# Shaping a minibinder for a Thiothrix HPt domain

A histidine marks this binding site, on a helical surface that mixes nonpolar side chains with lysines and arginines. The target is the histidine-containing phosphotransfer (HPt) domain-containing protein of Thiothrix eikelboomii, and the binder has 67 residues.

Target: MITNIEPMDGVNLEQGLRNTGDSVKVYTRLLANFFISCPDYHQQLQAAIQENKPEQIRRVIHKLYGVSELLGVELIARDCSFLLSNPQTQAENQLLMESKLSNLLLHLDRIYMQNQDKIQIWNKR

Starting binder: SEAEVIRRARPALRRYMRYLGEDDLDDFTISDLRNLVAAARFLEAASGIDSDDVREAIEILDEAERD

In silico complex, binder last:
């Protein structure tokens, strides 16, 4: 059996496989479920932003960071890492944080849209 | 039996199943389940959490392998 996981923009496959015990079955199942969940993360984050709930925003980002780090989804993990590392918001940092949140929302959409074929293949068990 | 081991371990992993999105373990072997537990342990380490649930799941799997 040959492991033929195609490269995906923003995903470090070697790290994700290593973190899940080098199991293609487990890794691709979890990764597909993460892709499926991206719209839900987007909605949760968007709602927390609109309701001005900074604690909820941080909770969603923390969950995203953990799962994206596990699976090697570096595009999302880097956005989350930056947002979590800047807890002291100054006036000059507020525009930067808003920009990073907007990028995270776009990246969640991108990851979901670009990997629809993977969702269909890997979520079949 | 693998089905029985999975049934015993499922409650301990329920918290992480929600975060990982995997709802059905019926086609998982004990080896697959151990890899899922390793993923859960990774998430706990990243969050600074040391829960009894992951430890209990490991004990169930270790017990099954001794038999």
């Amino acid at each position: 059996m040959i492991t033929n996981i195609e490269p995906m923009d923003g995903v470090n496959l070697e790290q994700g496989l290593r973190n899940t015990g080098d199991s293609v079955k487990v890794y691709t199942r979890l990764l597909a479920n993460f892709f499926i969940s991206c719209p839900d993360y987007h909605q949760q984050l968007q709602a927390a932003i609109q309701e001005n709930k900074p604690e909820q925003i941080r909770r969603v980002i923390h969950k995203l960071y953990g799962v994206s780090e596990l699976l090697g989804v570096e595009l999302i993990a880097r956005d989350c890492s930056f947002l979590l590392s800047n807890p002291q918001t100054q006036a000059e940092n507020q525009l930067l944080m808003e920009s990073k949140l907007s990028n995270l929302l776009l990246h969640l959409d991108r990851i979901y849209m670009q990997n629809q074929d993977k969702i269909q293949i890997w979520n079949k068990r | 039996s693998e089905a029985e081991v999975i049934r015993r371990a499922r409650p301990a992993l329920r918290r992480y199943m929600r975060y990982l999105g995997e709802d059905d373990l019926d086609d998982f072997t004990i080896s697959d389940l151990r890899n899922l537990v390793a993923a859960a342990r990774f998430l706990e380490a990243a969050s600074g959490i040391d829960s009894d649930d992951v430890r209990e799941a490991i004990e169930i799997l270790d017990e099954a392998e001794r038999d």

All structures and binding effects here come from computation, not experiment. Each round alters the working design, the best so far, and is compared with it. Residues are the binder's unless marked as the target's.

## 1. What does L43F+S47T do?

Result: Predicted binding is improved, and both changes stay. In helix 2, F43 keeps leucine's contact with target G66 and V67 but leaves L70. S47 only grazed target H62, whereas T47 rests against it and forms a backbone hydrogen bond. Fuller coverage of this helix may help, though neither change is tested alone.

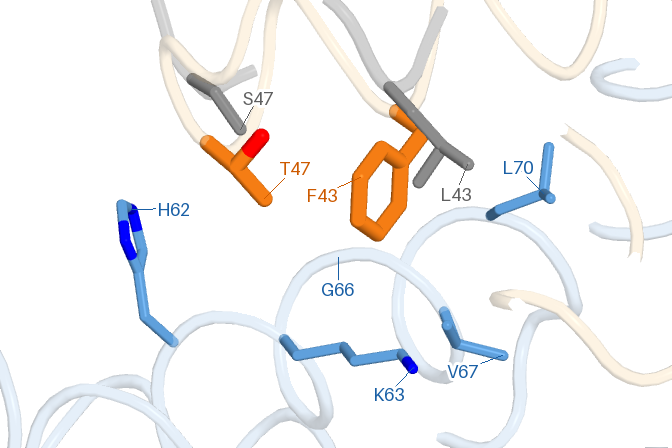
L43F+S47T near target H62, G66, V67 and L70, with old side chains gray, new ones orange and target residues blue. Each close-up shows one of several predicted models, with close polar atoms joined by dashes; the text follows the consensus of the predictions, so the two can differ.

## 2. How does L20G+G21A+F28L fare?

Result: It underperforms badly in silico and is dropped, with no reliable placement on the target. In the loop, L20 and G21 only brushed target V67 and N33, but F28 lay against target K25, V26 and R29. Losing that ring or altering the loop's flexibility could be responsible.

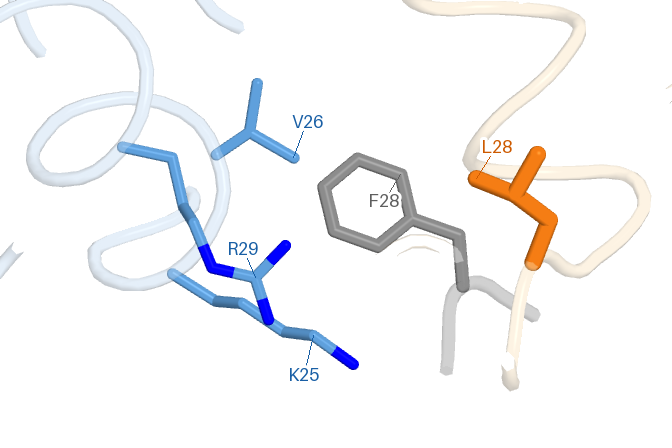
F28L overlaid on the earlier pose, beside target K25, V26 and R29.

## 3. What happens with F42M?

Result: The change is computed to be unfavorable, so F42 stays. Its ring reaches from helix 2 to target N19, E69 and L70, while the methionine variant's position is uncertain. A flexible, unbranched chain may fit here less well.

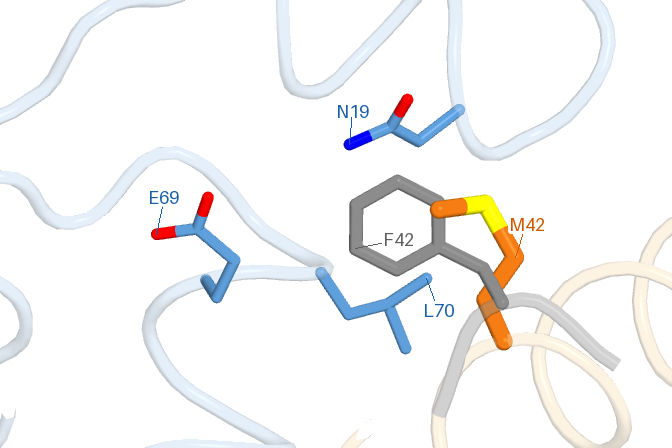
F42M beside target N19, E69 and L70.

## 4. What comes of D27W+N35L?

Result: Predicted binding is sharply reduced, and the pair is discarded. Loop residue D27 formed salt bridges with target K25 and R29, and N35 in helix 2 touched target S23 and V26. The variant has no dependable pose, perhaps because tryptophan cannot replace that charge pairing.

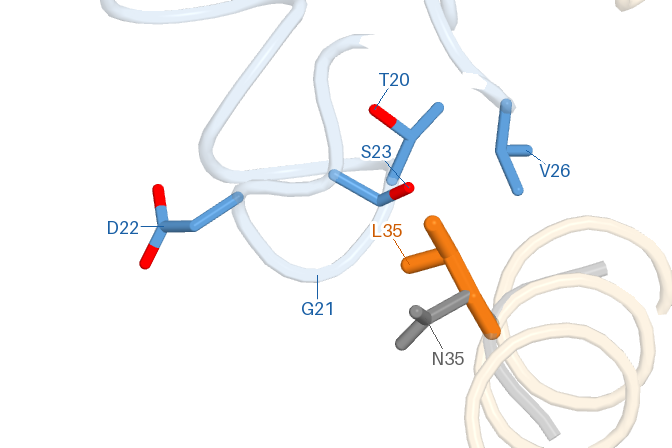
N35L overlaid on the earlier pose, near target S23 and V26.

## 5. What is the effect of F28Q+D32Q?

Result: This pair is computed to be strongly unfavorable and is rejected. Glutamine offers neither F28's ring against target K25, V26 and R29 nor the charge D32 uses to pair with target K25. Either loss might explain why the model cannot place the binder with confidence.

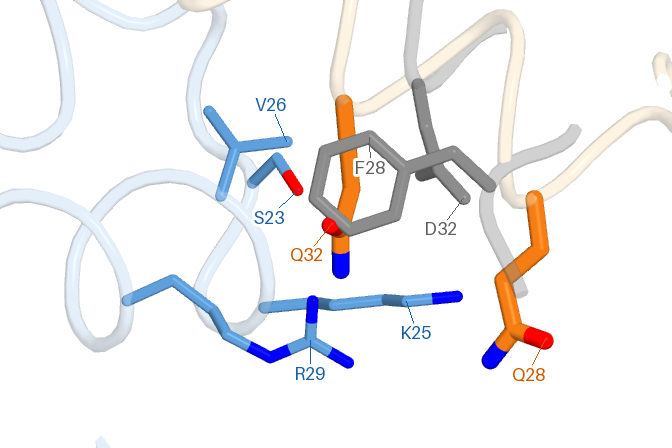
F28Q+D32Q overlaid on the earlier pose, by target K25, V26 and R29.

## 6. What does F43A+T47A do?

Result: The variant underperforms in silico and is set aside, its pose unresolved. Alanine probably leaves too little surface where F43 covered target G66 and V67 and T47 met target H62.

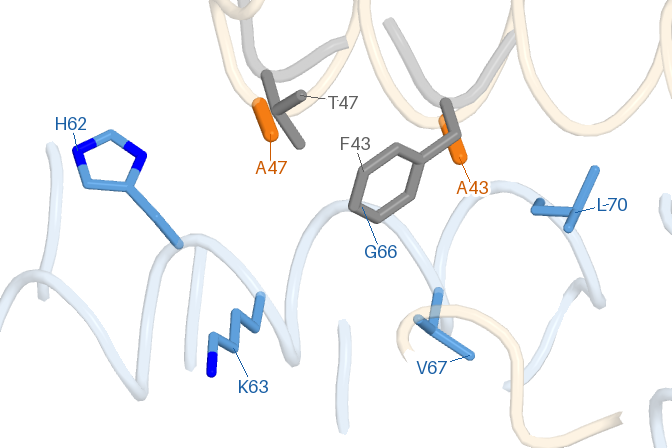
F43A+T47A facing target H62, G66 and V67.

## 7. How does A38K fare?

Result: Predicted binding is improved, and K38 joins the working design. From helix 2, alanine scarcely reached target N19, while lysine lies against target G21. Its length may matter more than its charge, since it forms no salt bridge. Elsewhere, D27 loses its salt bridge to target K25.

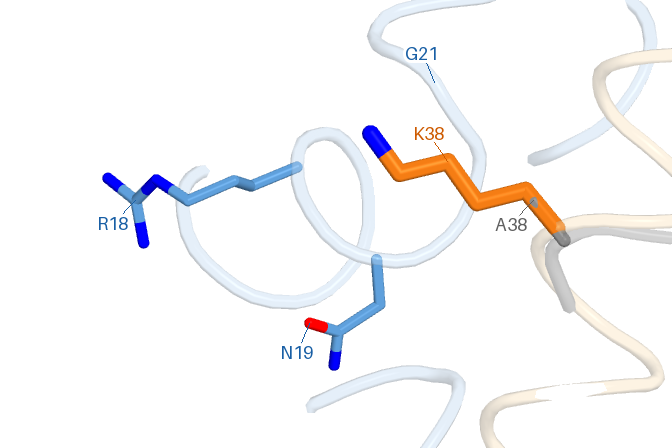
A38K near target R18, N19 and G21.

## 8. What happens with Y19F?

Result: It outperforms the working design in silico and is kept. This loop ring sheds its hydroxyl, stays against target K63 and gains a backbone hydrogen bond to it. Tyrosine also showed that bond in round 1, so the contacts do not fully explain the gain.

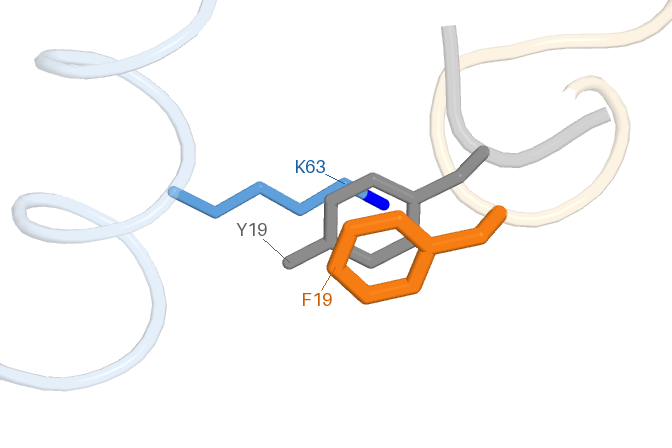
Y19F beside target K63.

## 9. What comes of E22S+A39E?

Result: Predicted binding is greatly reduced, no convincing pose emerges, and neither change stays. Loop residue E22 had a backbone hydrogen bond to target N33, and A39 in helix 2 touched target L70. Forcing a charge against that leucine is plausibly costly, though E22S may contribute.

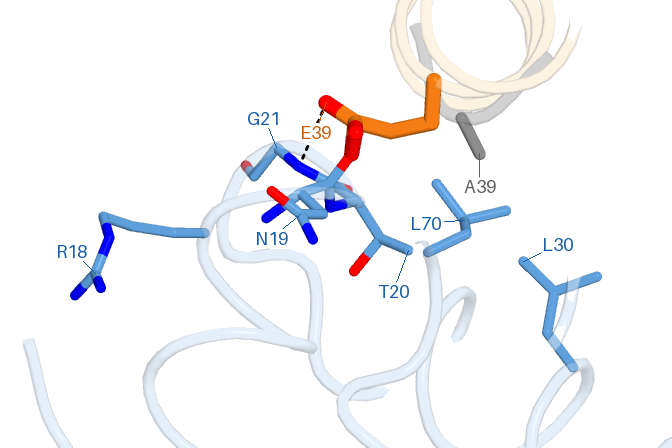
A39E near target N19, T20, L30 and L70.

## 10. What is the effect of F43Y+T47Y?

Result: The pair is computed to be highly unfavorable and is dropped. Y43 keeps target G66 but loses V67. Y47 touches target H62 and K63 without threonine's backbone hydrogen bond, and F19 loses its bond to target K63. These large, polar-tipped rings may crowd the interface.

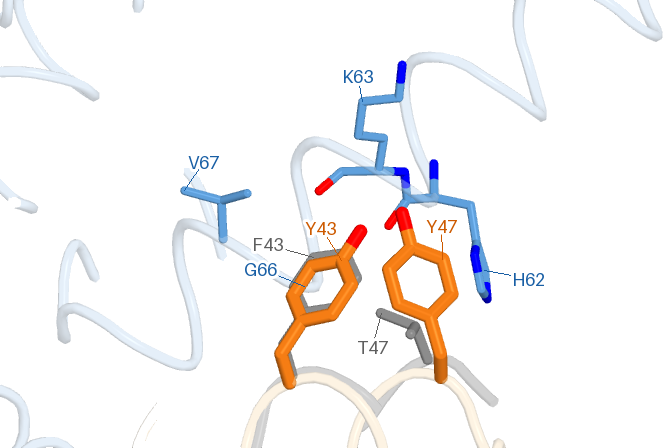
F43Y+T47Y against target H62, K63, G66 and V67.

## 11. What does T47I do?

Result: The change is computed to be favorable and is carried forward. Isoleucine preserves both the contact and the backbone hydrogen bond with target H62, so threonine's hydroxyl appears dispensable. More nonpolar surface may suit the histidine ring. Elsewhere, A39 gains target T20, while D24 leaves target R125 and D32 leaves target V26.

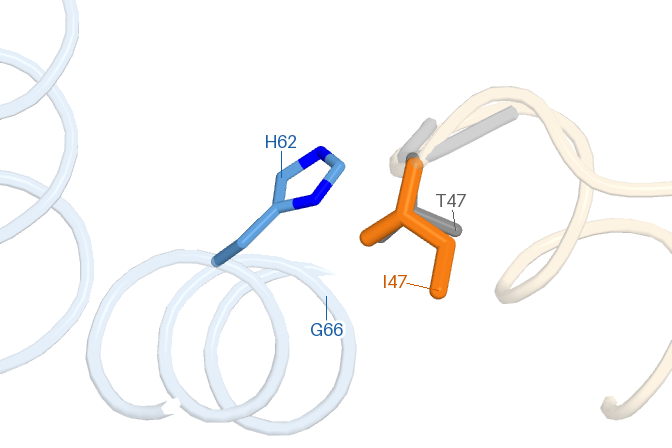
T47I beside target H62 and G66.

## 12. How does L13V+A46I fare?

Result: Predicted binding is reduced, and the pair is rejected. Position 13 in helix 1 makes no lasting target contact with either residue. In helix 2, A46 skimmed target Y65 and G66, whereas I46 engages both, plus E69 and L70. However, F42 loses target E69 and F19 loses its hydrogen bond to target K63. L13V might also disturb the binder's own core.

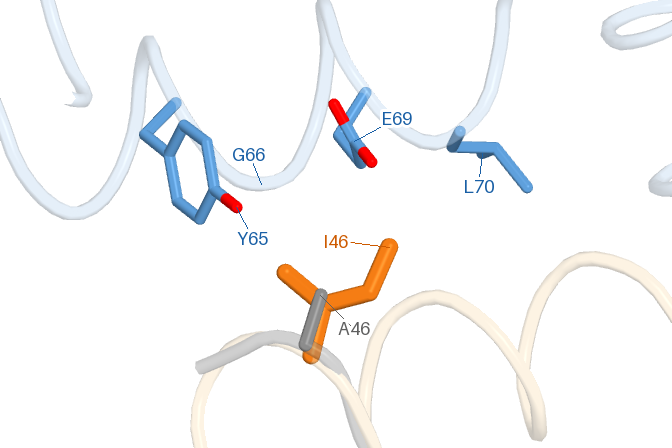
A46I facing target Y65, G66, E69 and L70.

## 13. What happens with F42V+F43M+I47L?

Result: The trio underperforms in silico and is discarded. V42 retains target N19 and L70 but not E69. M43 adds target L70 to G66 and V67, and L47 adds target G66 while holding H62. The contacts offer no clear explanation, and touching more residues need not mean fitting better.

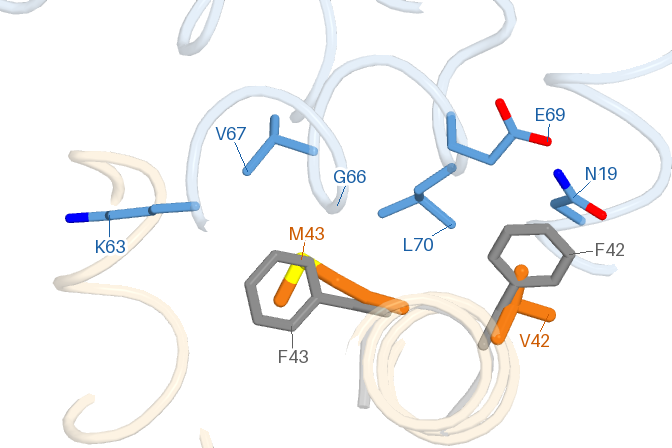
F42V and F43M near target N19, G66, V67, E69 and L70.

## 14. What comes of M17F+R18D+F42T?

Result: This set is computed to be unfavorable and is not kept. F17 in helix 1 adds target L70 to methionine's contact with L30, while T42 gives up target E69. Loop residue D18 pairs with target K63, where arginine had no stable contact. F19 meanwhile leaves target K63 for L30, N33 and V67, a rearrangement that may outweigh the new salt bridge.

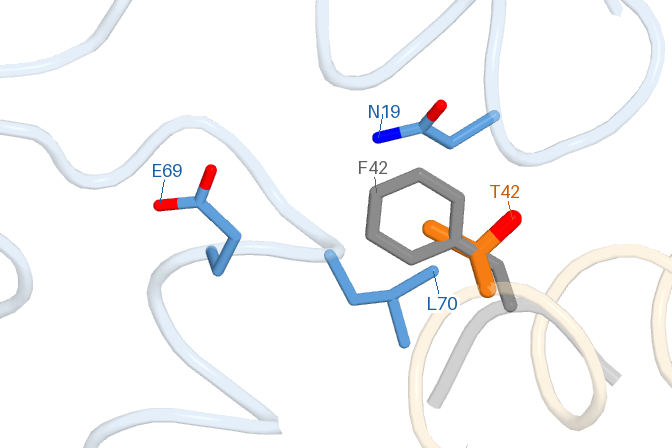
F42T beside target N19, E69 and L70.

## 15. What is the effect of D27Y+F28E?

Result: Predicted binding is severely reduced, leaving the pose uncertain, and both changes are dropped. They remove D27's salt bridge to target R29 and F28's ring against target K25 and R29. Moving the negative charge one position along the loop does not appear to compensate.

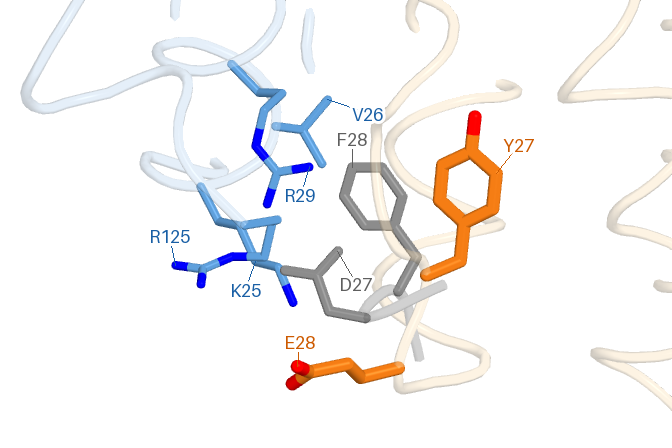
D27Y+F28E overlaid on the earlier pose, near target K25, R29 and R125.

## 16. What does L36A do?

Result: It underperforms by a wide margin in silico, so L36 stays. This helix 2 leucine rests on target L30, whereas alanine loses that contact and merely grazes target V26. As a lone change, it points to nonpolar bulk here as an important support.

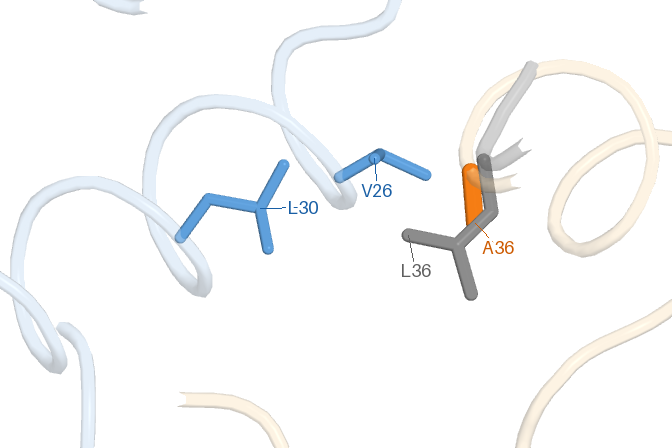
L36A facing target V26 and L30.

## 17. How does M17F+D23L+A46I fare?

Result: Predicted binding is improved, and all three are adopted. F17 keeps target L30, and I46 now engages target Y65, G66 and E69. Loop residue L23 reaches target R29, L30 and N33, where aspartate had no regular partner. F19's backbone hydrogen bond moves from target K63 to Y41, and L20 gains target F34. F42 loses target E69, and I47 loses its hydrogen bond to target H62.

M17F and A46I each appeared in a rejected variant, so D23L is a plausible contributor, but it is never isolated.

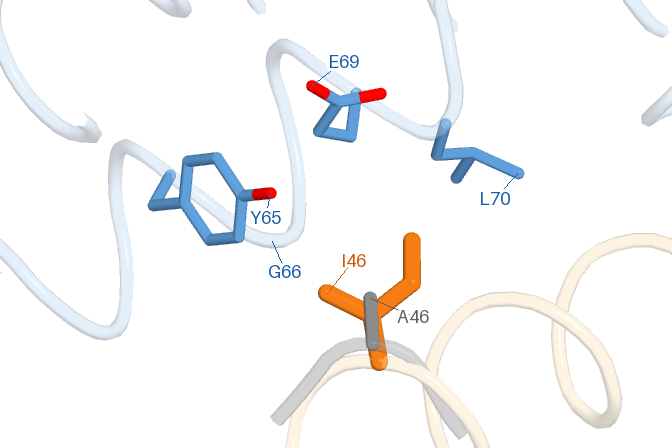
A46I against target Y65, G66, E69 and L70.

## 18. What happens with F42V+I49E?

Result: The pair outperforms the working design in silico and is kept. V42 holds the same target residues as phenylalanine, N19 and L70, while I46 trades target G66 for L70. Loop position 49 stays off the interface with either residue. Valine may leave room for I46, which was absent in round 13, but I49E could also contribute.

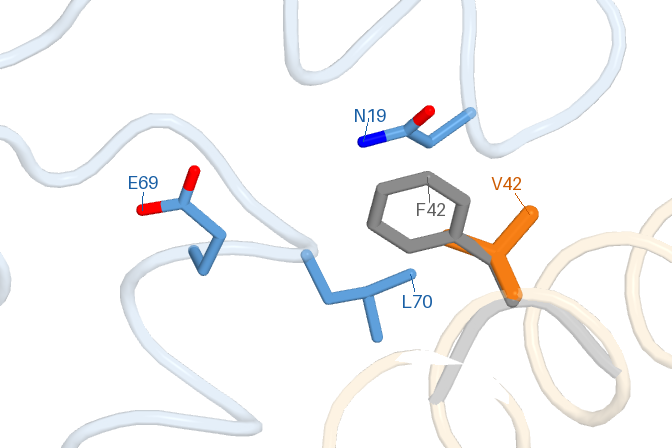
F42V beside target N19, E69 and L70.

## Which design is best overall?

The round 18 design leads, with a confidently modelled interface and predicted binding far better than the start. It carries M17F+Y19F+D23L+A38K+F42V+L43F+A46I+S47I+I49E.

Final binder: SEAEVIRRARPALRRYFRFLGELDLDDFTISDLRNLVKAARVFEAIIGEDSDDVREAIEILDEAERD

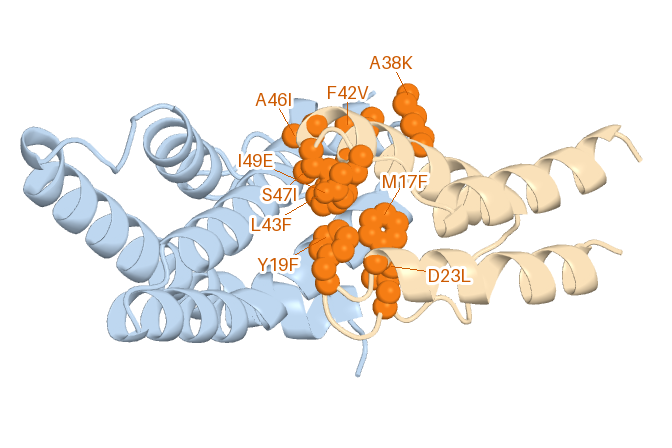
The final complex, with the target pale blue, the binder pale orange and side chains that differ from the start as orange spheres.

## What does this target want from a binder?

The predictions favor nonpolar cover for target V26 and L30, most clearly from L36, with F17 and L23 also meeting target L30. Along the histidine's helix, they favor F43 over target G66 and V67 and isoleucine at 47 against target H62. The final design fills the neighboring surface around target L70 with I46 and V42, both supported only in combination.

In the loop, the predictions favor phenylalanine at 19 by target K63. The basic patch of target K25 and R29 appears to want acidic D27 and D32 with aromatic F28, though these were only changed alongside other residues. At the edge, long K38 suits target G21.

The predictions disfavor alanine at 36 and methionine at 42. Combined changes also caution against paired alanines or tyrosines at 43 and 47, a charge at 39, and stripping the loop of its aspartate at 27 or its ring at 28.